# A nanobody against a Rap1a domain protein, step by step

The starting design is a 119-residue nanobody (VHH). Its target is a Rap1a immunity protein domain-containing protein from Alphaproteobacteria, possibly just one domain of it. Every structure and binding change described here is predicted by computer, not measured.

Target sequence: MMKFNKSLFCMVLTLSAQGLQAQDSEGMKLTSDGRFPMVEELCGLVIGDAFAKLTMLKRQNGSPMSEVMADALDADKTFGLSGTMREMVIDAYERPRFSTKEHRERAVADFANEWMLSCYKAQR

Starting nanobody: QVKLQESGGGLVQPGESLTLSCAVSVRIDNIFSVGWYRQAPGKQREMVASIGGNGGTEYLDSVKGRFTVSRDNTKNTVKLQMNSLKPEDTAIYYCNAIKVIGPRFENYWGQGTQVTVSS

The predicted pose of the binder on its target:
């Protein structure tokens, strides 16, 4: 239905590389006033559509784990996720890497859905 | 595993204040979020306040301006300051923590502390 939001991908990657500039992107804050986000924003958009998809995409594309982990640790600090991104990278690199585009895309979707589902279940 | 212990409940008059405390058995800077829930007799449990790793907070609408959640990473505690208490705030208050372990967001619960606001 909707295409993956490439602007969110770029914003997350840019923030990770430039997140120490003391500038906050309003689109990258969890809320505009610094509130902890409600379940729909946290589980659906932040965990699932942004972070989990990006992390598994990098895994499937063969990015070195050290580079993905460095970005993840920056995101944990920037967004105050208490090591969630670190755990996500570890989980991604424990999973198989596939050689076909179809299987890679399925791996990305399945990974995001698993993280999203667990997040929603914890919030019930 | 994460163990949670609430304290600070009691019986108070309307308009008075109480401070609840939740002792957490692991470093709370490794905890995704800590929250306070309450359950009155015959009602479903509801989220009252939560605080995340970035210090961001969220509150139930009916307690905004009266309740404040805060954390002390050095004491591994999360506190709920409850001001201007009303009889409808009477409930068992539970501390909840969410820790991320692999793909799982795991919930941990304390045993609860009773808050009673007399009329």
């Amino acid at each position: 239905m909707m295409k993956f939001n490439k602007s969110l991908f770029c914003m997350v990657l840019t923030l990770s590389a430039q997140g120490l500039q003391a500038q906050d992107s309003e689109g990258m804050k969890l809320t505009s006033d610094g509130r902890f986000p409600m379940v729909e924003e946290l589980c659906g958009l932040v965990i699932g559509d942004a972070f989990a998809k990006l992390t598994m995409l990098k895994r499937q594309n063969g990015s070195p784990m050290s580079e993905v982990m460095a970005d993840a640790l920056d995101a944990d600090k920037t967004f105050g996720l208490s090591g969630t991104m670190r755990e996500m990278v570890i989980d991604a690199y424990e999973r198989p890497r596939f050689s076909t585009k179809e299987h890679r895309e399925r791996a990305v979707a399945d990974f995001a859905n698993e993280w999203m589902l667990s997040c929603y279940k914890a919030q019930r | 595993q994460v163990k949670l212990q609430e304290s600070g409940g009691g019986l108070v008059q309307p308009g008075e204040s109480l401070t609840l405390s939740c002792a957490v058995s692991v470093r709370i800077d490794n905890i995704f979020s800590v929250g306070w829930y309450r359950q009155a007799p015959g009602k479903q449990r509801e989220m009252v306040a939560s605080i995340g790793g970035n210090g961001g907070t969220e509150y139930l609408d009916s307690v905004k301006g009266r309740f404040t959640v805060s954390r002390d990473n050095t004491k591994n505690t999360v506190k709920l300051q409850m001001n201007s208490l009303k009889p409808e705030d009477t409930a068992i208050y539970y501390c909840n923590a969410i820790k991320v372990i692999g793909p799982r967001f795991e919930n941990y619960w304390g045993q609860g502390t009773q808050v009673t606001v007399s009329s």

Numbering is sequential along each chain, not an antibody scheme.

The nanobody's CDR3 lies against target helices, with V100, P103 and F105 around target W115, and F105 also reaching target I47, S118, C119 and A122. In CDR1, F32 rests on target F36, L42 and L81. CDR2 meets target loops, where its E58 forms a salt bridge with target R35.

Each step alters the working design, the best so far, and is compared with it. Substitutions are always in the nanobody.

## 1. Positions 30 and 58

N to S at position 30 and E to A at position 58 leave predicted affinity about the same. CDR1 residue 30 only grazes target S82 in either form. Alanine gives up the salt bridge to target R35, and nanobody N54 loses a backbone hydrogen bond to target G80. The bridge therefore seems dispensable. Neither substitution is kept.

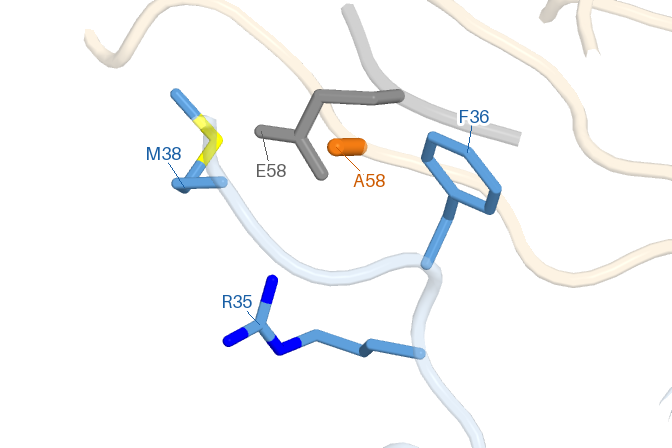
E to A at 58 near target R35, F36 and M38, with the old side chain gray, the new orange and target residues blue. These views use one predicted model apiece and draw its polar contacts as dashes; the text follows the consensus of the predictions, so the two can differ.

## 2. Position 58

E to G at position 58 is disfavored by the calculation. Glycine loses both the bridge to target R35 and the packing on target M38, and merely brushes target F36. Since alanine seemed tolerable, the cost may come from a looser backbone or from having no side chain at all. E58 stays.

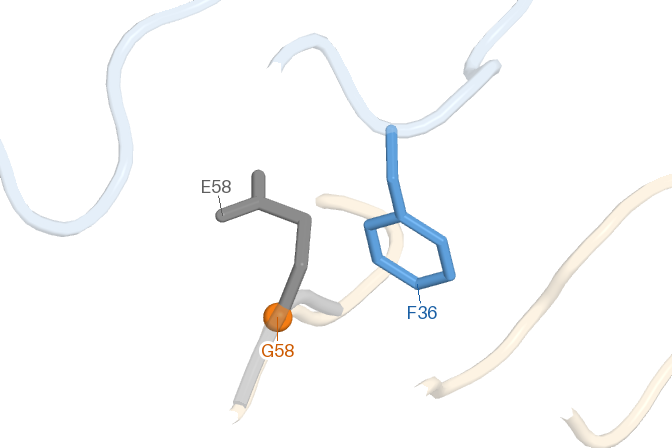
E to G at 58 near target F36, with the old binder overlaid on the new pose.

## 3. Positions 33 and 58

With S to Q at position 33 and E to A at position 58, the design comes out ahead in the prediction. Glutamine keeps serine's contact with target F36, and its longer side chain adds a hydrogen bond to target Q123. Nanobody F32 gains target I47, while A58 again gives up the salt bridge. Step 1 points toward glutamine as the helpful change, though it is not tested alone. Both enter the working design.

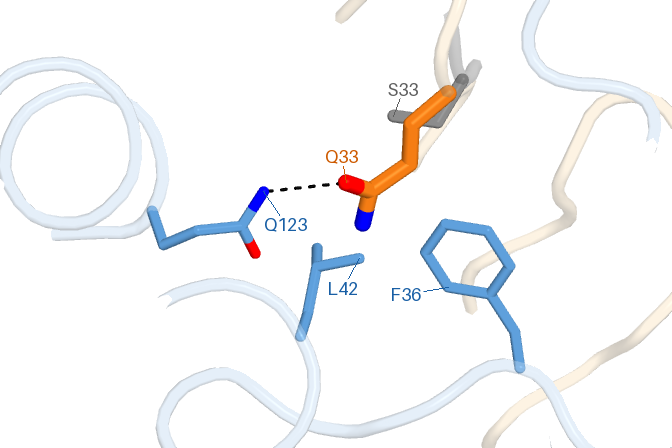
S to Q at 33 with target F36, L42 and Q123.

## 4. Positions 58 and 103

Predicted affinity is lower with A to D at position 58 and P to V at position 103. Aspartate restores a salt bridge to target R35. In CDR3, valine holds target W115 and S118 but loses proline's packing on target D91 and E114. The contacts gained in step 3 also disappear. Either substitution could be responsible, and both are dropped.

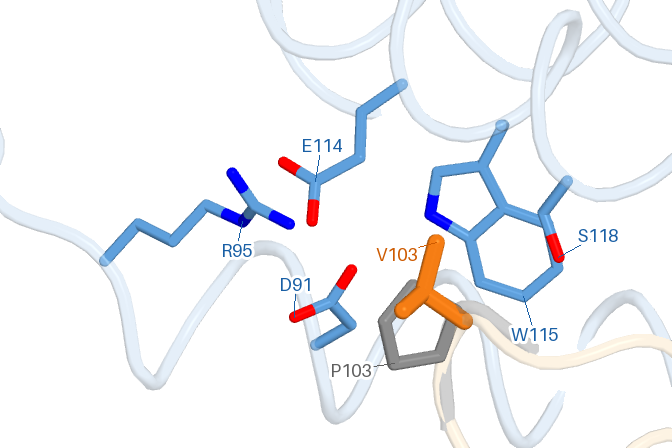
P to V at 103 with target D91, E114, W115 and S118.

## 5. Position 33

Q to E at position 33 makes a poorer predicted binder. Glutamate pairs with target R35, leaving target F36 and Q123, and neighboring nanobody F32 loses target F36 and I47. Glutamine and glutamate have nearly the same shape, so the charge probably draws the side chain away from a more useful site. Q33 remains.

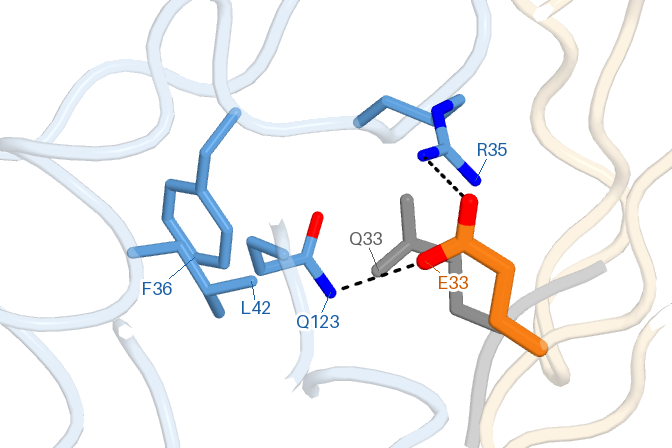
Q to E at 33 with target R35, F36 and Q123.

## 6. Position 32

F to Y at position 32 scores far below the working design. Phenylalanine sits among target F36, L42, I47 and L81, whereas tyrosine retains only L81. The pose shifts, and nanobody Q33 loses its partners too. This nonpolar pocket likely has neither room nor a hydrogen-bond partner for the added hydroxyl. F32 is retained.

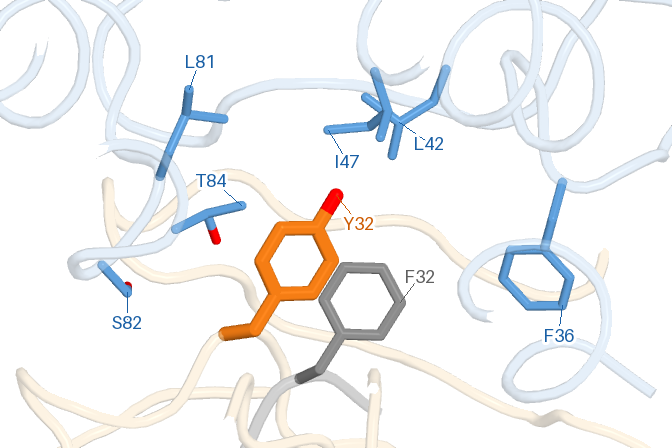
F to Y at 32 with target F36, L42, I47 and L81.

## 7. Positions 29 and 53

The calculation strongly disfavors D to T at position 29 together with G to D at position 53. Threonine preserves a backbone hydrogen bond to target S82. In CDR2, aspartate trades glycine's backbone bond with target G80 for packing there and a hydrogen bond to target S82, while nanobody F32 loses target I47. Burying a charge against this loop may be costly, but the contacts do not explain so large a drop. Both are discarded.

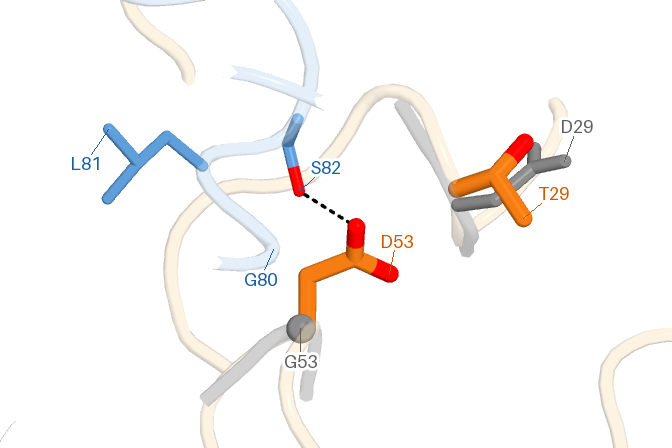
G to D at 53 and D to T at 29 beside target G80, L81 and S82.

## 8. Positions 52 and 54

G to L at position 52 and N to S at position 54 yield a better predicted binder. Glycine scarcely reached target F36, but leucine packs against it and target P37. Residue 54 exchanges contact with target F79 for a backbone hydrogen bond to target G80. Nanobody S50 and A58 also settle onto target F36 as F32 leaves it. Covering this aromatic ring with CDR2 plausibly helps, although the two effects cannot be separated. Both are carried forward.

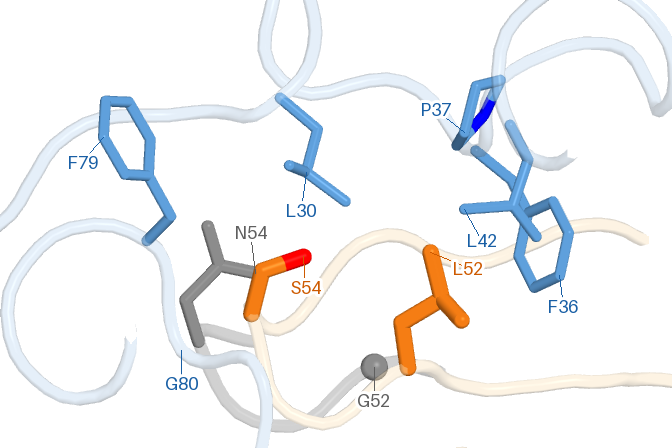
G to L at 52 and N to S at 54 with target F36, P37, F79 and G80.

## 9. Position 103

P to R at position 103 scores level with the working design. Arginine still packs on target D91 and W115 and forms salt bridges with target D91 and E94. However, it loses target E114 and S118 and approaches the like-charged target R95. The pose shifts, adding contacts with target L20, M28 and L30. Gains and losses apparently cancel, and proline stays.

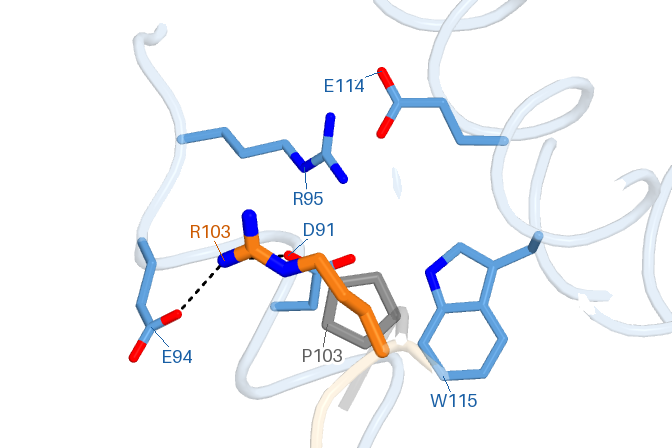
P to R at 103 with target D91, E94, R95 and W115.

## 10. Positions 53 and 58

The design falls behind in the prediction with G to S at position 53 and A to M at position 58. Serine hydrogen-bonds to target G80 and S82, which glycine now only skims. Methionine lies on target M38 instead of F36, and nanobody S50 loses that ring too. The new bonds may not repay the lost packing, or position 53 may need glycine's flexibility. Neither is adopted.

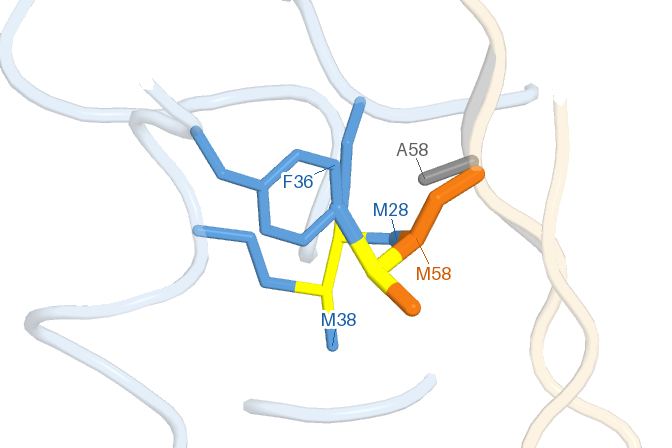
A to M at 58 near target M28, F36 and M38, with the old binder overlaid on the new pose.

## 11. Positions 100 and 103

Predicted affinity is much lower after V to Q at position 100 and P to G at position 103. Glutamine keeps target E87 and W115 but loses T84, and glycine hardly meets the surface proline covered. The pose moves, and nanobody G102 loses its backbone bond to target E87. Together, the changes probably strip CDR3 of both nonpolar bulk and stiffness. Both are set aside.

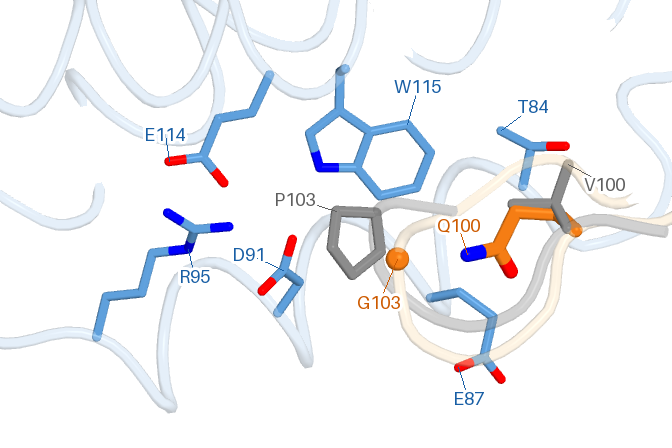
V to Q at 100 and P to G at 103 with target T84, E87, D91 and W115.

## 12. Position 56

G to A at position 56 is favored by the calculation. Glycine sat loosely by target G34, R35 and F36, while alanine packs on target L20 in a shifted pose. Nanobody T57 now pairs its backbone with target M28, A58 rests on that residue, and framework M47 meets target L30, though F32 loses target I47. One methyl group may be steadying CDR2 against this stretch of target loop. A56 joins the working design.

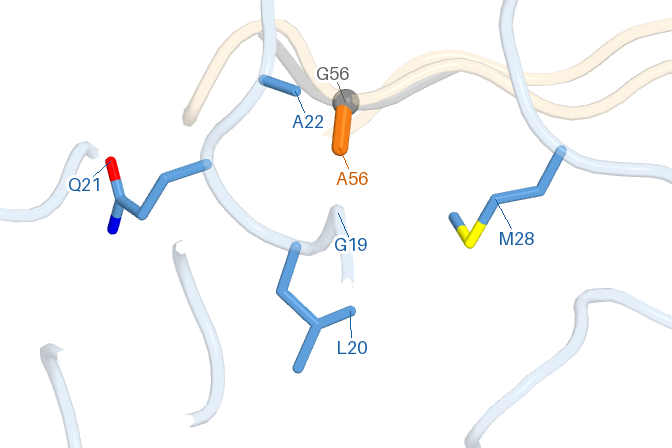
G to A at 56 with target G19, L20, Q21 and M28.

## 13. Position 52

L to M at position 52 makes no appreciable difference to the prediction. Both side chains pack on target F36 and L42, which suggests that nonpolar bulk matters more here than exact shape. Leucine is kept.

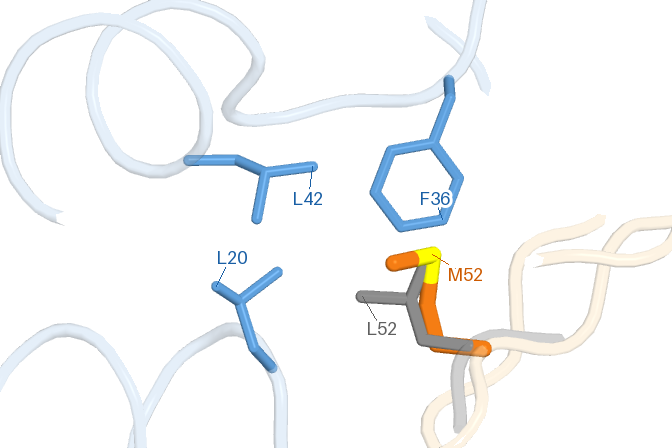
L to M at 52 with target L20, F36 and L42.

## 14. Position 103

With P to I at position 103, the variant scores below the working design. Isoleucine holds target E114, W115 and S118 but not D91. Farther away, nanobody L60, D61 and K64 lose contacts with target K29 and L30. Valine and glycine also lacked firm contact with target D91, whereas the tolerated arginine kept it, so reaching that residue may matter. P103 remains.

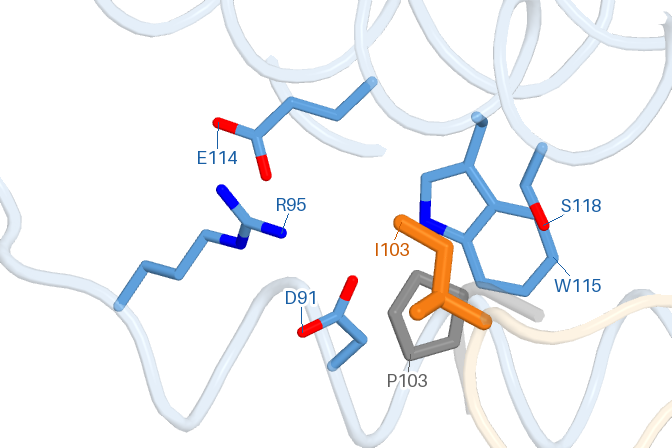
P to I at 103 with target D91, E114, W115 and S118.

## 15. Position 59

Y to E at position 59 leaves the prediction essentially unchanged. Tyrosine, in CDR2, lies on target G27 and pairs its backbone with target M28 and L30. Glutamate makes no lasting contact, and nanobody M47, T57 and A58 also let go of this loop. Such losses do not explain a level outcome, and they cast doubt on how much the loop contributes. Y59 stays.

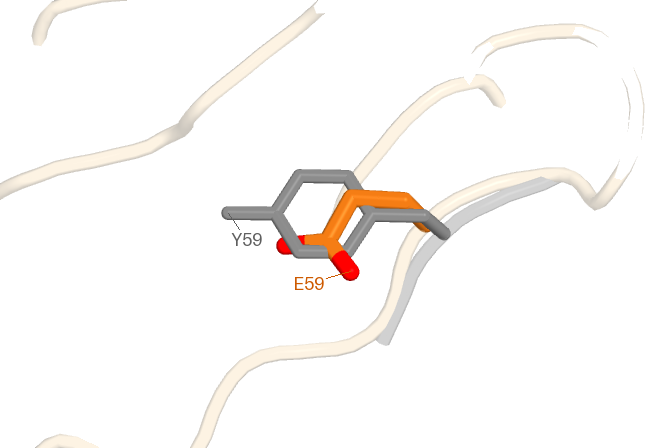
Y to E at 59, with the old binder overlaid on the new pose and no target residue close enough to draw.

## 16. Position 105

F to K at position 105 gives a far poorer predicted binder. Phenylalanine nestles among target I47, W115, S118, C119 and A122. With lysine, the model cannot place the nanobody reliably, so no new contacts can be described. A flexible, charged chain is presumably a poor replacement for a ring in this largely nonpolar pocket. F105 is retained.

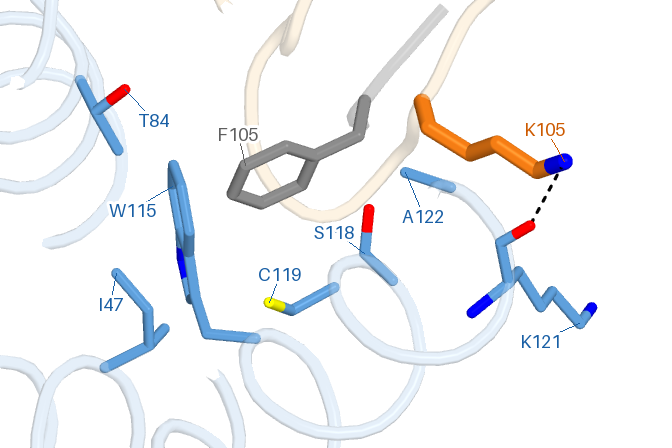
F to K at 105 with target I47, W115, S118, C119 and A122.

## 17. Position 29

Predicted affinity holds steady with D to Q at position 29. Both residues sit at the rim of the interface, just brushing target S82, so the charge seems unimportant. The working design keeps D29.

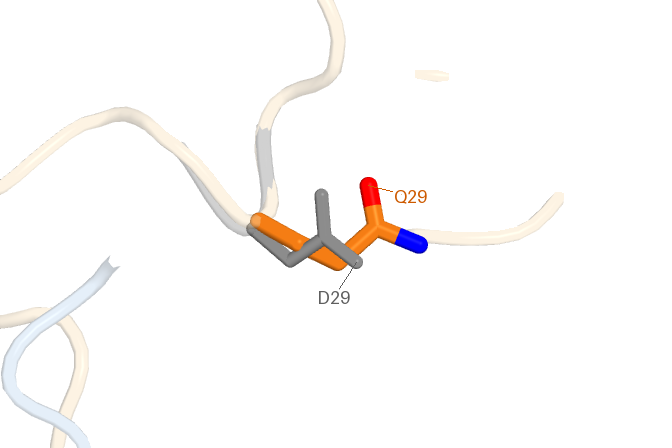
D to Q at 29, with no target residue close enough to draw.

## 18. Positions 56 and 100

A to V at position 56 with V to L at position 100 comes out behind in the prediction. Residue 56 moves from target L20 to G19. Leucine keeps valine's partners, target T84, E87 and W115, but nanobody G102 and P103 lose their backbone bonds to target E87 and S118. The larger residue may nudge CDR3 out of place, though position 56 could share the blame. Neither is kept.

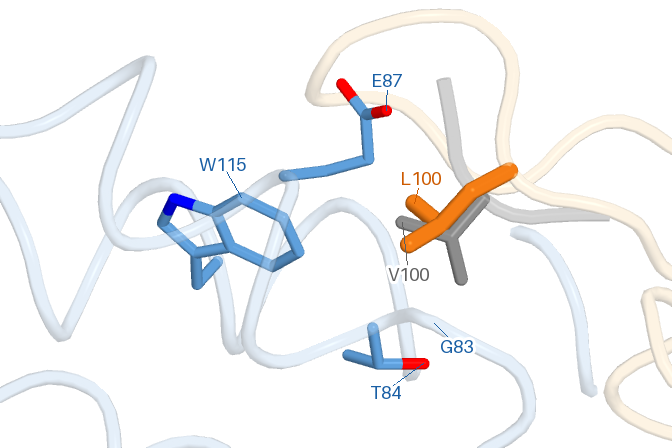
V to L at 100 with target T84, E87 and W115.

## What this target wants from a binder

The best design is the one from step 12, carrying Q33, L52, S54, A56 and A58. It scores far above the start in the prediction, and its modelled interface is confident.

Final nanobody: QVKLQESGGGLVQPGESLTLSCAVSVRIDNIFQVGWYRQAPGKQREMVASILGSGATAYLDSVKGRFTVSRDNTKNTVKLQMNSLKPEDTAIYYCNAIKVIGPRFENYWGQGTQVTVSS

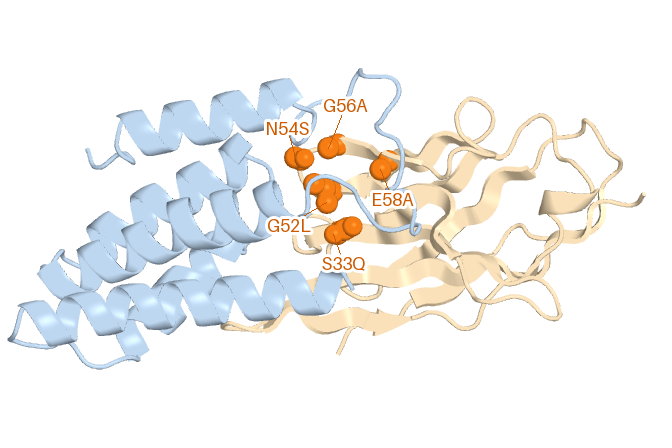
The final complex, with the target pale blue, the nanobody pale orange and side chains that differ from the start as orange spheres.

The predictions favor two phenylalanine anchors on the nanobody: F105 in the pocket by target W115, and F32 against target L42. Around the first, they favor compact V100 and P103, with CDR3 backbone bonds to target E87 and S118. Arginine is tolerated at 103 but brings no gain.

Near target F36, the favored designs have neutral glutamine at nanobody position 33, reaching target Q123, and leucine or methionine at 52. The rest of CDR2 appears to do best with small residues: G53, S54, A56 and A58. Among these, only A56 is shown to help on its own. Nanobody positions 29 and 59 look permissive.

The calculations argue against a hydroxyl on the ring at 32, lysine at 105, glutamate at 33, isoleucine at 103 and glycine at 58. Side chains at 53 and replacements for V100 also fare poorly, though only tested in pairs. No variant that adds a salt bridge comes out ahead, so the predictions favor close nonpolar packing and well-placed backbone over extra charge pairs.